The target was a cytoplasmic protein from Eubacteriales, possibly a single domain of it. Its binding site centered on a β-strand available for backbone pairing, with the adjoining sheet face and nearby loops.

Target sequence: MADLENMAFLKLRPVSDTRLTEQVTPLLCPGEKIVQQYQGIRDGVLFTDRRIIAVNTQGFTGRKKAFVAMPYSRIQAYSIESAGVIDFDSEVRIWLAGLGMATFELVAGADIFALARLIGSGVPT

Starting minibinder, 68 residues: DIELPMRTTEGGPLILSGRFPASPESLATLRSVREWLVEKLAKAKVRREALERMIARVDEIIAELEAQ

A model of the two together, with the target as the first chain:
């Protein structure tokens, strides 16, 4: 992992199927709960009560699947933005101390304020 | 620790929050946030004044950390 400087997770749609859950369940800590999950173009993104987990769901030819964990405790700054007055896509961006930044583009239907509360309150030391 | 201003109301909600203890990691993060804000400002038509205030605040924090 040489560089996390500008990871982007595009067109994330809320999903309720178990496919993402099954892929990440072996990685979860005891008692860790998945709060929301999204499917984007290339990646699934899960927000748990401790961290954000991204998994590449389309695979790159010649590469193994990658799982990226972004603990809320490592988030040094975050931004949440709605695209305008009309119901448009929203953006969540996080800056991880020492690791760079990630951008999450969420399509209509996402509860960005619930995500904001999760990120802001999920910072155990 | 130092916190950034939280939001603007023009063109939809924008929240920006963070904590920046004195460390090289804080400076790196602040510079990345500044770069993002500058990029947003270049494209902005509605939230220009708020973005300018956020950049100025980030510059103040950077100056404080560098003076340490």
């Amino acid at each position: 992992m040489a560089d996390l400087e500008n990871m982007a997770f595009l067109k994330l749609r809320p999903v309720s199927d178990t496919r993402l859950t099954e892929q990440v369940t072996p990685l979860l800590c005891p008692g860790e709960k998945i709060v929301q999950q999204y499917q984007g173009i290339r990646d699934g993104v899960l927000f748990t009560d401790r961290r954000i987990i991204a998994v590449n769901t389309q695979g790159f030819t010649g590469r193994k699947k990658a799982f990226v964990a972004m603990p809320y405790s490592r988030i040094q700054a975050y931004s949440i933005e709605s695209a305008g007055v009309i119901d448009f896509d929203s953006e969540v961006r996080i800056w991880l101390a020492g690791l760079g930044m990630a951008t999450f583009e969420l399509v209509a239907g996402a509860d960005i304020f619930a995500l904001a509360r999760l990120i802001g309150s999920g910072v155990p030391t | 620790d130092i916190e950034l201003p939280m939001r603007t109301t023009e063109g939809g909600p924008l929240i920006l929050s963070g904590r920046f203890p004195a460390s090289p990691e804080s400076l790196a993060t602040l510079r990345s946030v500044r770069e993002w804000l500058v990029e947003k400002l270049a494209k902005a038509k509605v939230r220009r004044e708020a973005l300018e205030r956020m950049i100025a605040r980030v510059d103040e924090i950077i100056a404080e950390l560098e003076a340490q």

At the start, the binder's second strand and the loop before it paired with the target's backbone from Gln76 to Ser82. The binder's first helix lay across target Gln76, Ser79, Arg93 and Trp95, while its Lys40 and Arg47 formed salt bridges with target Glu81. All structures and binding outcomes here were computed, not measured. Each round of swaps in the binder was compared with the baseline, the best design up to that point.

## Round 1: L16P/R19T

L16P/R19T produced far looser predicted binding than the baseline. Binder Leu16 had rested against target Ser79, and binder Arg19 had hydrogen-bonded through its backbone to target Gln76. The variant could not be placed reliably on the target. Proline fits β-strands poorly and may have distorted the pairing strand, though its effect was not separated from that of R19T.

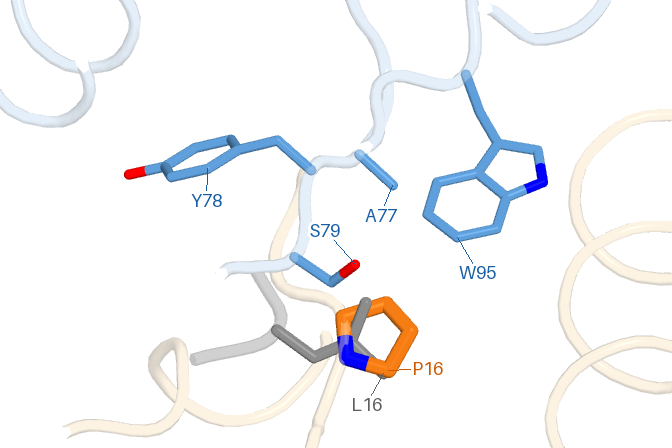
L16P is shown with the old side chain in gray, the new one in orange, and target Ala77, Tyr78, Ser79 and Trp95 in blue. Each close-up shows one of several predicted models, with close polar atoms joined by dashes; the description keeps to bonds found in a majority of the models.

## Round 2: L14I/S26N

In the L14I/S26N variant, modelled recognition of the target was much poorer than in the baseline. Binder Leu14 had packed against target Glu81, and binder Ser26 had hydrogen-bonded to target Gln76. No dependable complex emerged. Isoleucine's branching near the backbone or asparagine's extra length could have upset these contacts.

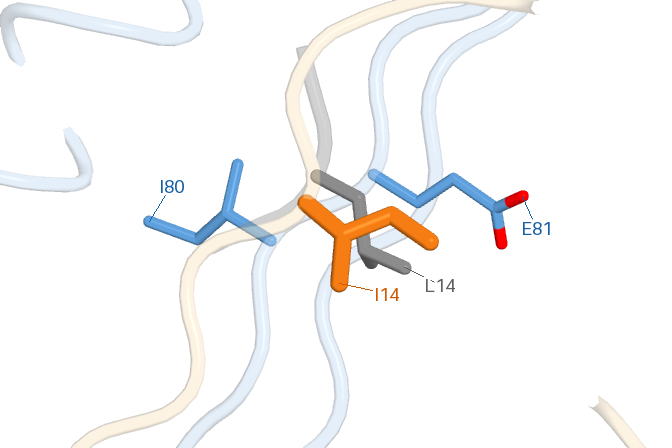
L14I is shown beside target Ile80 and Glu81.

## Round 3: S17G

In this binder, S17G was predicted to reduce binding sharply. Binder Ser17 had paired with the backbone of target Tyr78 and also packed against that residue. With glycine, the binding geometry became uncertain, perhaps because the added flexibility unsettled the strand in this sequence.

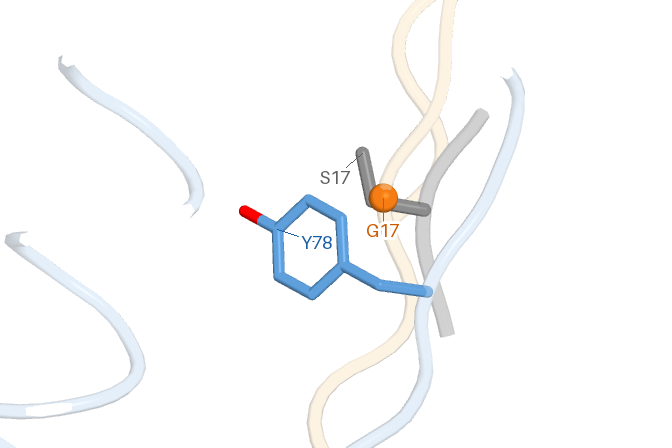
S17G is shown next to target Tyr78.

## Round 4: E25M

Compared with the baseline, E25M gave far looser computed binding. Glu25, in the binder's first helix, had lain against Gly98 in a target loop, and the variant had no trustworthy placement. A hydrophobic side chain may have suited this spot less well than a carboxylate, but the old contact did not explain so large a loss.

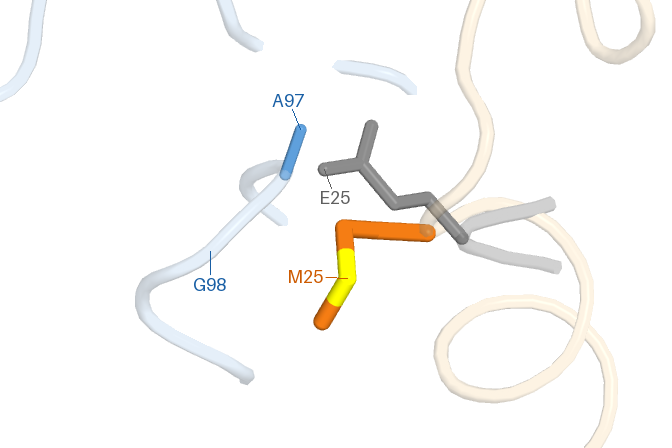
E25M is shown near target Ala97 and Gly98.

## Round 5: L14A/R47E

With L14A/R47E, predicted recognition fell far below the baseline. Binder Leu14 and Arg47 had both packed against target Glu81, with the arginine also forming a salt bridge. The new contacts could not be established. The swaps removed bulk and reversed a charge beside an acidic target residue, and either could have accounted for the loss.

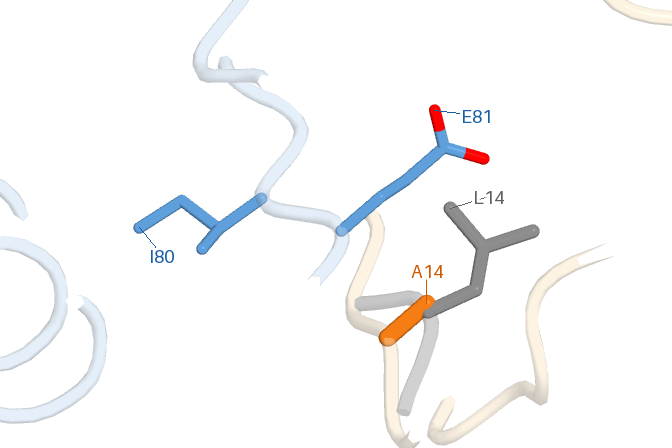
L14A is shown with target Ile80 and Glu81.

## Round 6: M6F/S17G

M6F/S17G boosted predicted binding, and the pair became the new baseline. Binder Gly17 kept the backbone hydrogen bond to target Tyr78 without serine's packing. Binder Arg19 lost a hydrogen bond to target Gln76, although their backbones stayed paired. Position 6, in the binder's first strand, had no consistent target contact with either side chain.

Since S17G alone had fared so badly in round 3, M6F made the difference in the Gly17 background. Phenylalanine may have stabilized the binder's own sheet, as aromatic rings can when they lie over a glycine on a neighboring strand. M6F was not tested with Ser17.

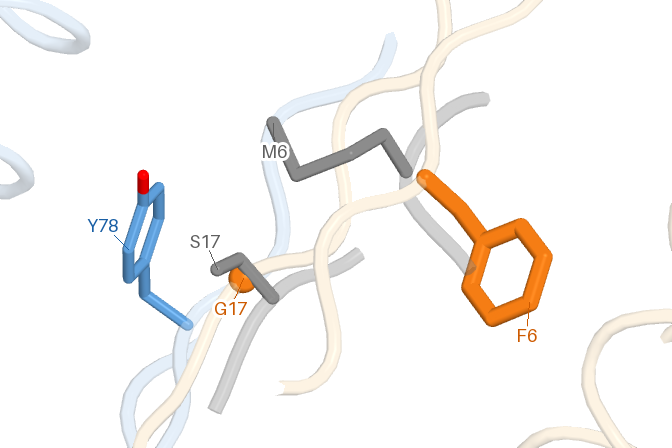
S17G and M6F are shown with target Tyr78.

## Round 7: L16I/W36H

L16I/W36H led to much looser modelled binding than the baseline. Binder Leu16 had contacted target Ser79, while binder Trp36 had spread across target Ser79, Arg93 and Trp95. The variant found no convincing bound arrangement. Histidine's smaller, more polar ring may have covered that patch poorly, though the strand swap could also have contributed.

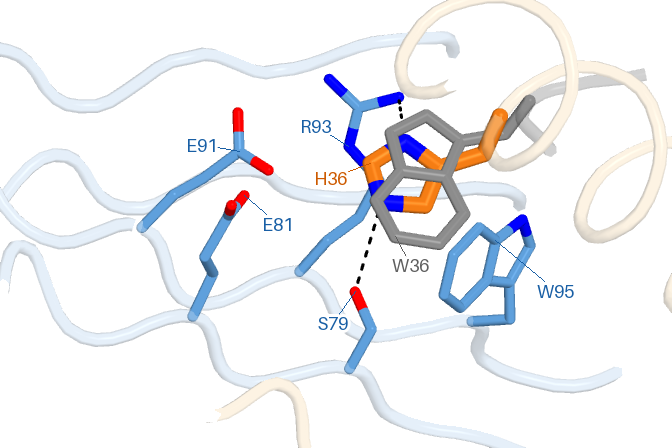
W36H is shown among target Ser79, Glu81, Glu91, Arg93 and Trp95.

## Round 8: T8Q

In the T8Q variant, computed recognition was poorer than in the baseline. Thr8, in the binder's first strand, had made no lasting contact with the target. Glutamine just grazed target Phe113, while binder Glu25 lost its packing against target Gly98. Threonine favors β-strands, so the swap may have traded some strand stability for a marginal contact.

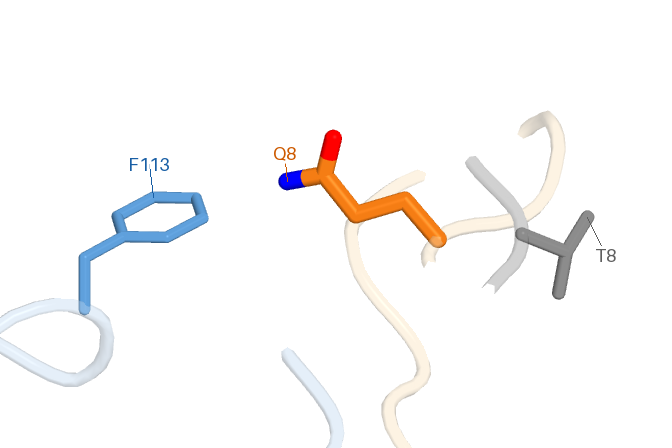
T8Q is shown near target Phe113.

## Round 9: F20Y/V33S

F20Y/V33S greatly reduced predicted binding. Binder Phe20 had packed against target Gln76 and Ala77, and binder Val33 against target Trp95. How the variant would sit on the target was unresolved. Both swaps introduced a hydroxyl where a nonpolar side chain had been, so either may have weakened hydrophobic packing.

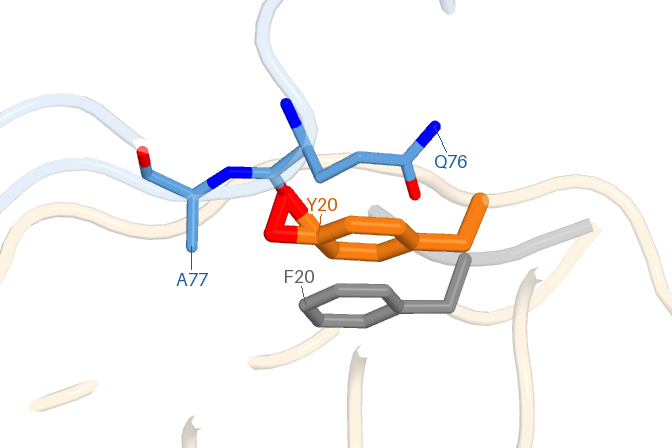
F20Y is shown beside target Gln76 and Ala77.

## Round 10: G12V/W36Q

Against the baseline, G12V/W36Q produced far looser predicted binding. Gly12, in a binder loop, had brushed target Ser82, Ala83 and Gly84, whereas valine brushed only Ser82. Binder Gln36 gave up tryptophan's contact with target Ser79, but hydrogen-bonded to target Arg93 and packed against it, Trp95 and Met101.

Elsewhere, binder Arg19 regained its hydrogen bond to target Gln76, and binder Glu25 lost its packing against target Gly98. Binder Lys40 gained a salt bridge with target Glu91 but came close to the like charge of target Arg93. The new polar contacts evidently did not offset the costs, which may have included lost aromatic surface or a strained loop.

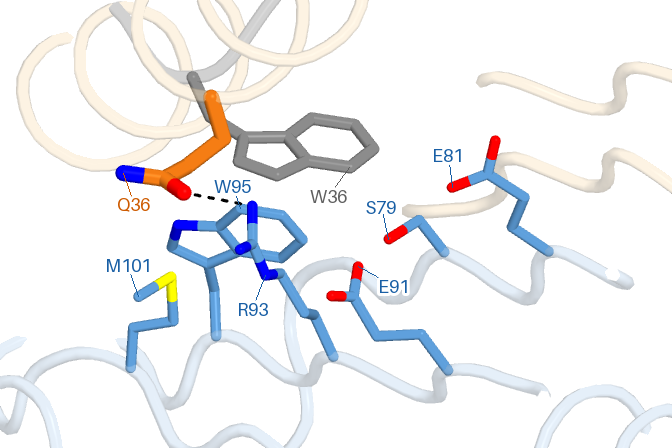
W36Q is shown among target Ser79, Glu81, Glu91, Arg93, Trp95 and Met101.

## Round 11: L14F

In the L14F variant, predicted recognition improved over the baseline, and the swap was carried forward. Binder Phe14 packed against target Glu81 as leucine had, and binder Arg47 gained a hydrogen bond to the backbone of target Ser82. The broader ring may have covered the glutamate's nonpolar stem better and helped position the arginine.

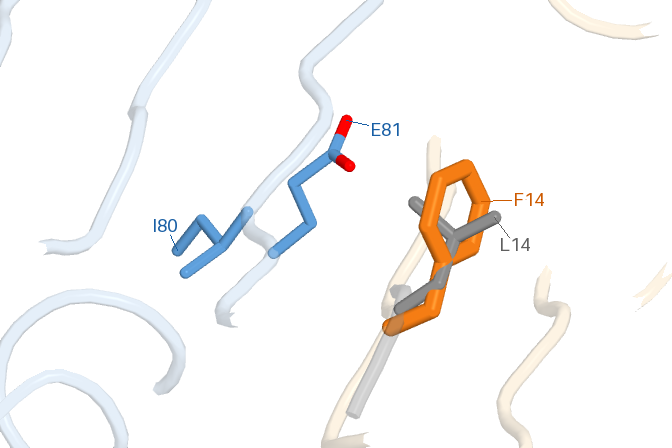
L14F is shown alongside target Ile80 and Glu81.

## Round 12: G12K/R19Y

G12K/R19Y reduced modelled binding by a wide margin. Binder Lys12 packed against target Ala83, in a loop that glycine had only skimmed. Binder Tyr19 kept the backbone pairing with target Gln76 and added packing against target Val123, Pro124 and Thr125. However, binder Arg47 lost its hydrogen bond to target Ser82. As in round 10, the binder loop may have needed glycine's conformational freedom, but neither round isolated position 12.

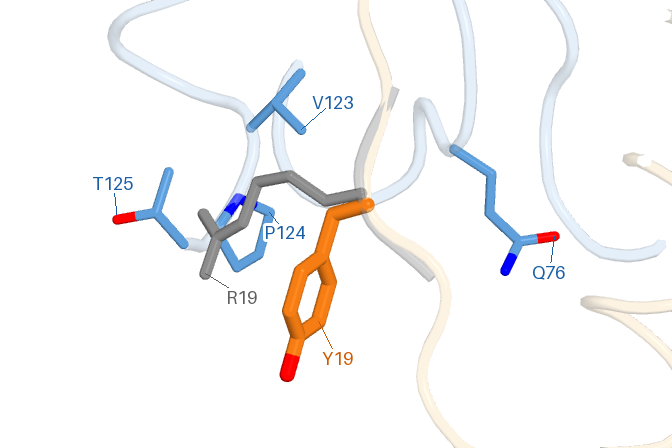
R19Y is shown with target Gln76, Val123, Pro124 and Thr125.

## Round 13: D1Q

D1Q gave predicted binding roughly equivalent to the baseline and was not kept. Binder Asp1 had no persistent target contact, and glutamine made only a glancing one with target Thr125. Both positions lay at chain ends, where mobility probably limited the value of so light a touch.

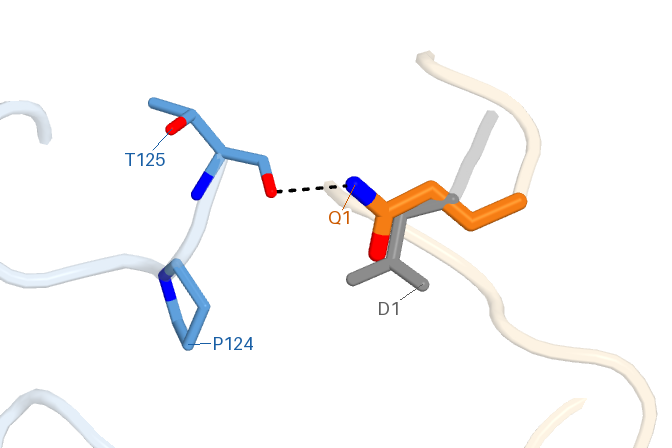
D1Q is shown near target Pro124 and Thr125.

## Round 14: P5N/E25D

With P5N/E25D, computed recognition was better than in the baseline, and both swaps were retained. By this stage binder Glu25 was only lightly touching target Gln76, Ala97 and Gly98. The shorter aspartate kept the charge and settled against target Ala97. Binder position 5 made no regular target contact before or after, but removing proline may have made the first strand more regular. Either swap could have supplied the gain.

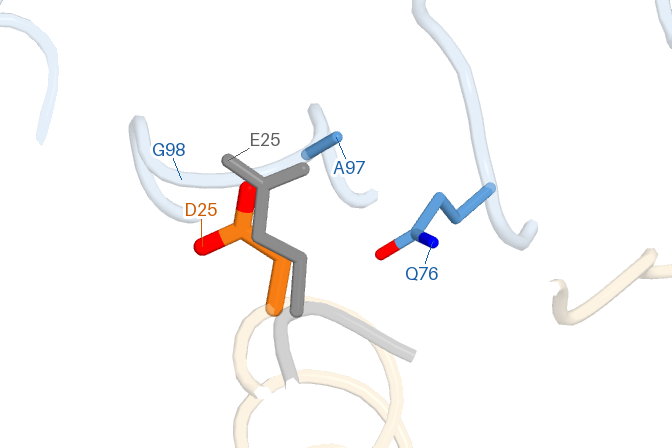
E25D is shown beside target Gln76, Ala97 and Gly98.

## Round 15: I15V/D25N

In this binder, I15V/D25N was predicted to weaken binding severely. Binder Ile15 had paired with the backbone of target Ile80, and binder Asp25 had rested on target Ala97. The resulting complex was too uncertain to interpret. Valine could in principle make the same backbone bond, and the loss of charge at position 25 echoed round 4, but a need for isoleucine's extra bulk could not be excluded.

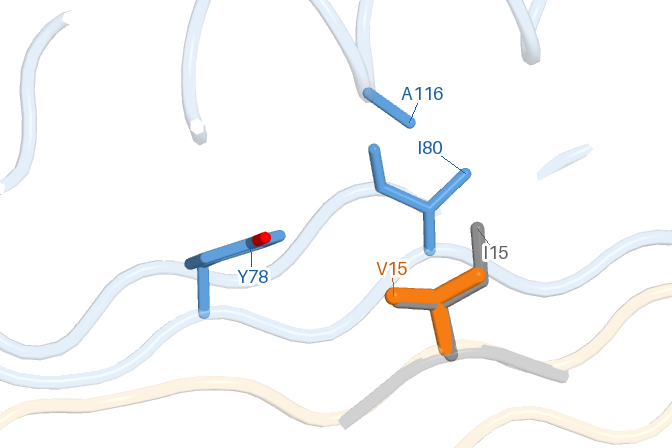
I15V is shown with target Tyr78, Ile80 and Ala116.

## Round 16: K40H

K40H produced about the same modelled binding as the baseline, so lysine stayed. The salt bridge from binder Lys40 to target Glu81 gave way to a hydrogen bond from histidine. This suggested that a polar partner was sufficient here, at least with binder Arg47 still present.

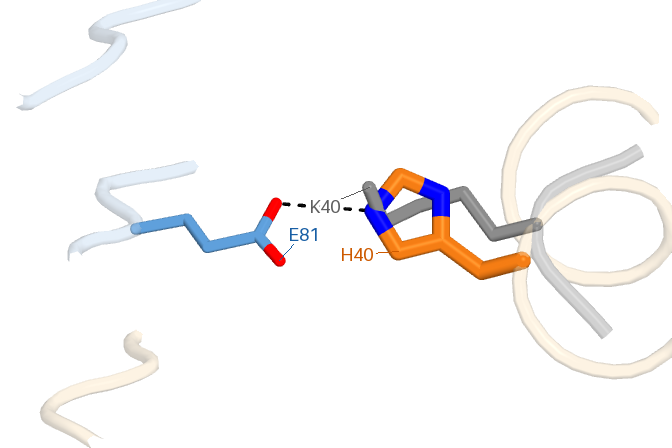
K40H is shown next to target Glu81.

## Round 17: L16G/W36F

In the L16G/W36F variant, predicted recognition was poorer than in the baseline. Binder position 16 only grazed target Tyr78 and Ser79, before and after, and binder Phe36 kept tryptophan's contacts with target Ser79, Arg93 and Trp95. Binder Ile15 gained packing against target Phe113, and binder Lys40 a salt bridge with target Glu91.

Meanwhile, binder Pro13 and Asp25 lost their packing against target Gly84 and Ala97, respectively, and binder Ser26 lost its hydrogen bond to target Gln76. Such scattered changes suggested that a more flexible strand, a smaller ring or both had shifted the binder's seating.

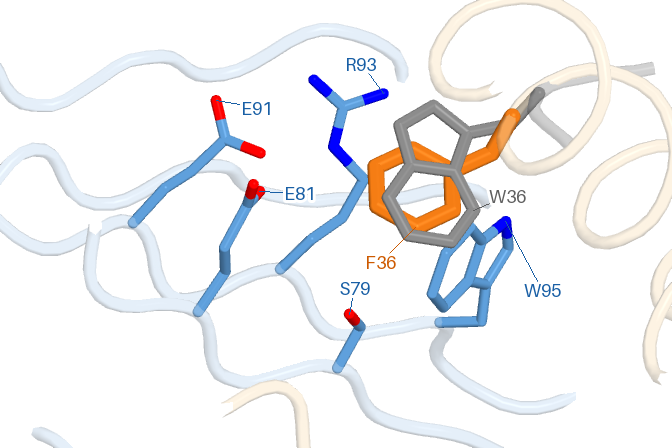
W36F is shown among target Ser79, Glu81, Glu91, Arg93 and Trp95.

## The final design and what the target favored

The best design was the baseline set in round 14. It carried P5N/M6F/L14F/S17G/E25D and was predicted to bind far better than the starting design.

Final sequence: DIELNFRTTEGGPFILGGRFPASPDSLATLRSVREWLVEKLAKAKVRREALERMIARVDEIIAELEAQ

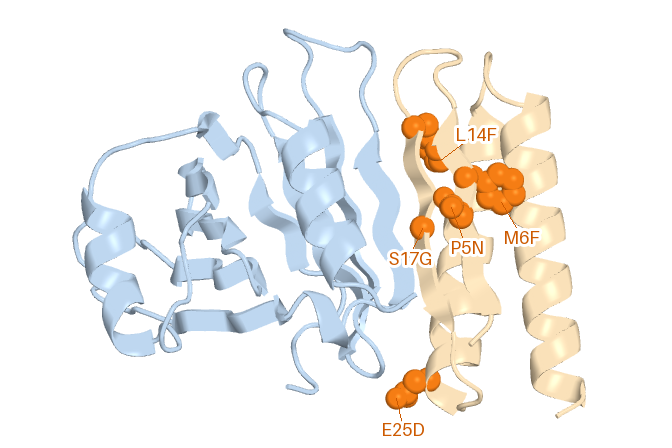
The whole final complex is shown with the target in pale blue, the binder in pale orange, and side chains that differ from the start as orange spheres.

The predictions favored a binder that extended the target's sheet, with the backbones of binder Pro13, Ile15, Gly17 and Arg19 bonded to target Ser82, Ile80, Tyr78 and Gln76, respectively. Support from within the binder appeared to matter too, since Gly17 fared well only once Phe6 accompanied it.

On the sheet face, the favored design placed nonpolar Phe20 against target Gln76 and Ala77, Val33 against target Trp95, and the large Trp36 ring across target Ser79, Arg93 and Trp95. Small hydroxyl side chains supplied hydrogen bonds, from binder Ser26 and Thr29 to target Gln76 and from binder Ser32 to target Trp95. Around target Glu81, the predictions preferred phenylalanine to leucine at binder position 14 and accepted lysine or histidine at 40, with Arg47 providing a salt bridge. Near target Ala97, they favored an acidic residue at binder position 25.

The predictions argued most directly against methionine at binder position 25, glutamine at 8 and Gly17 without Phe6. On the weaker evidence of paired swaps, they also discouraged proline in the pairing strand, replacing Gly12, shrinking Trp36, making positions 20 and 33 more polar, and placing a negative charge opposite target Glu81.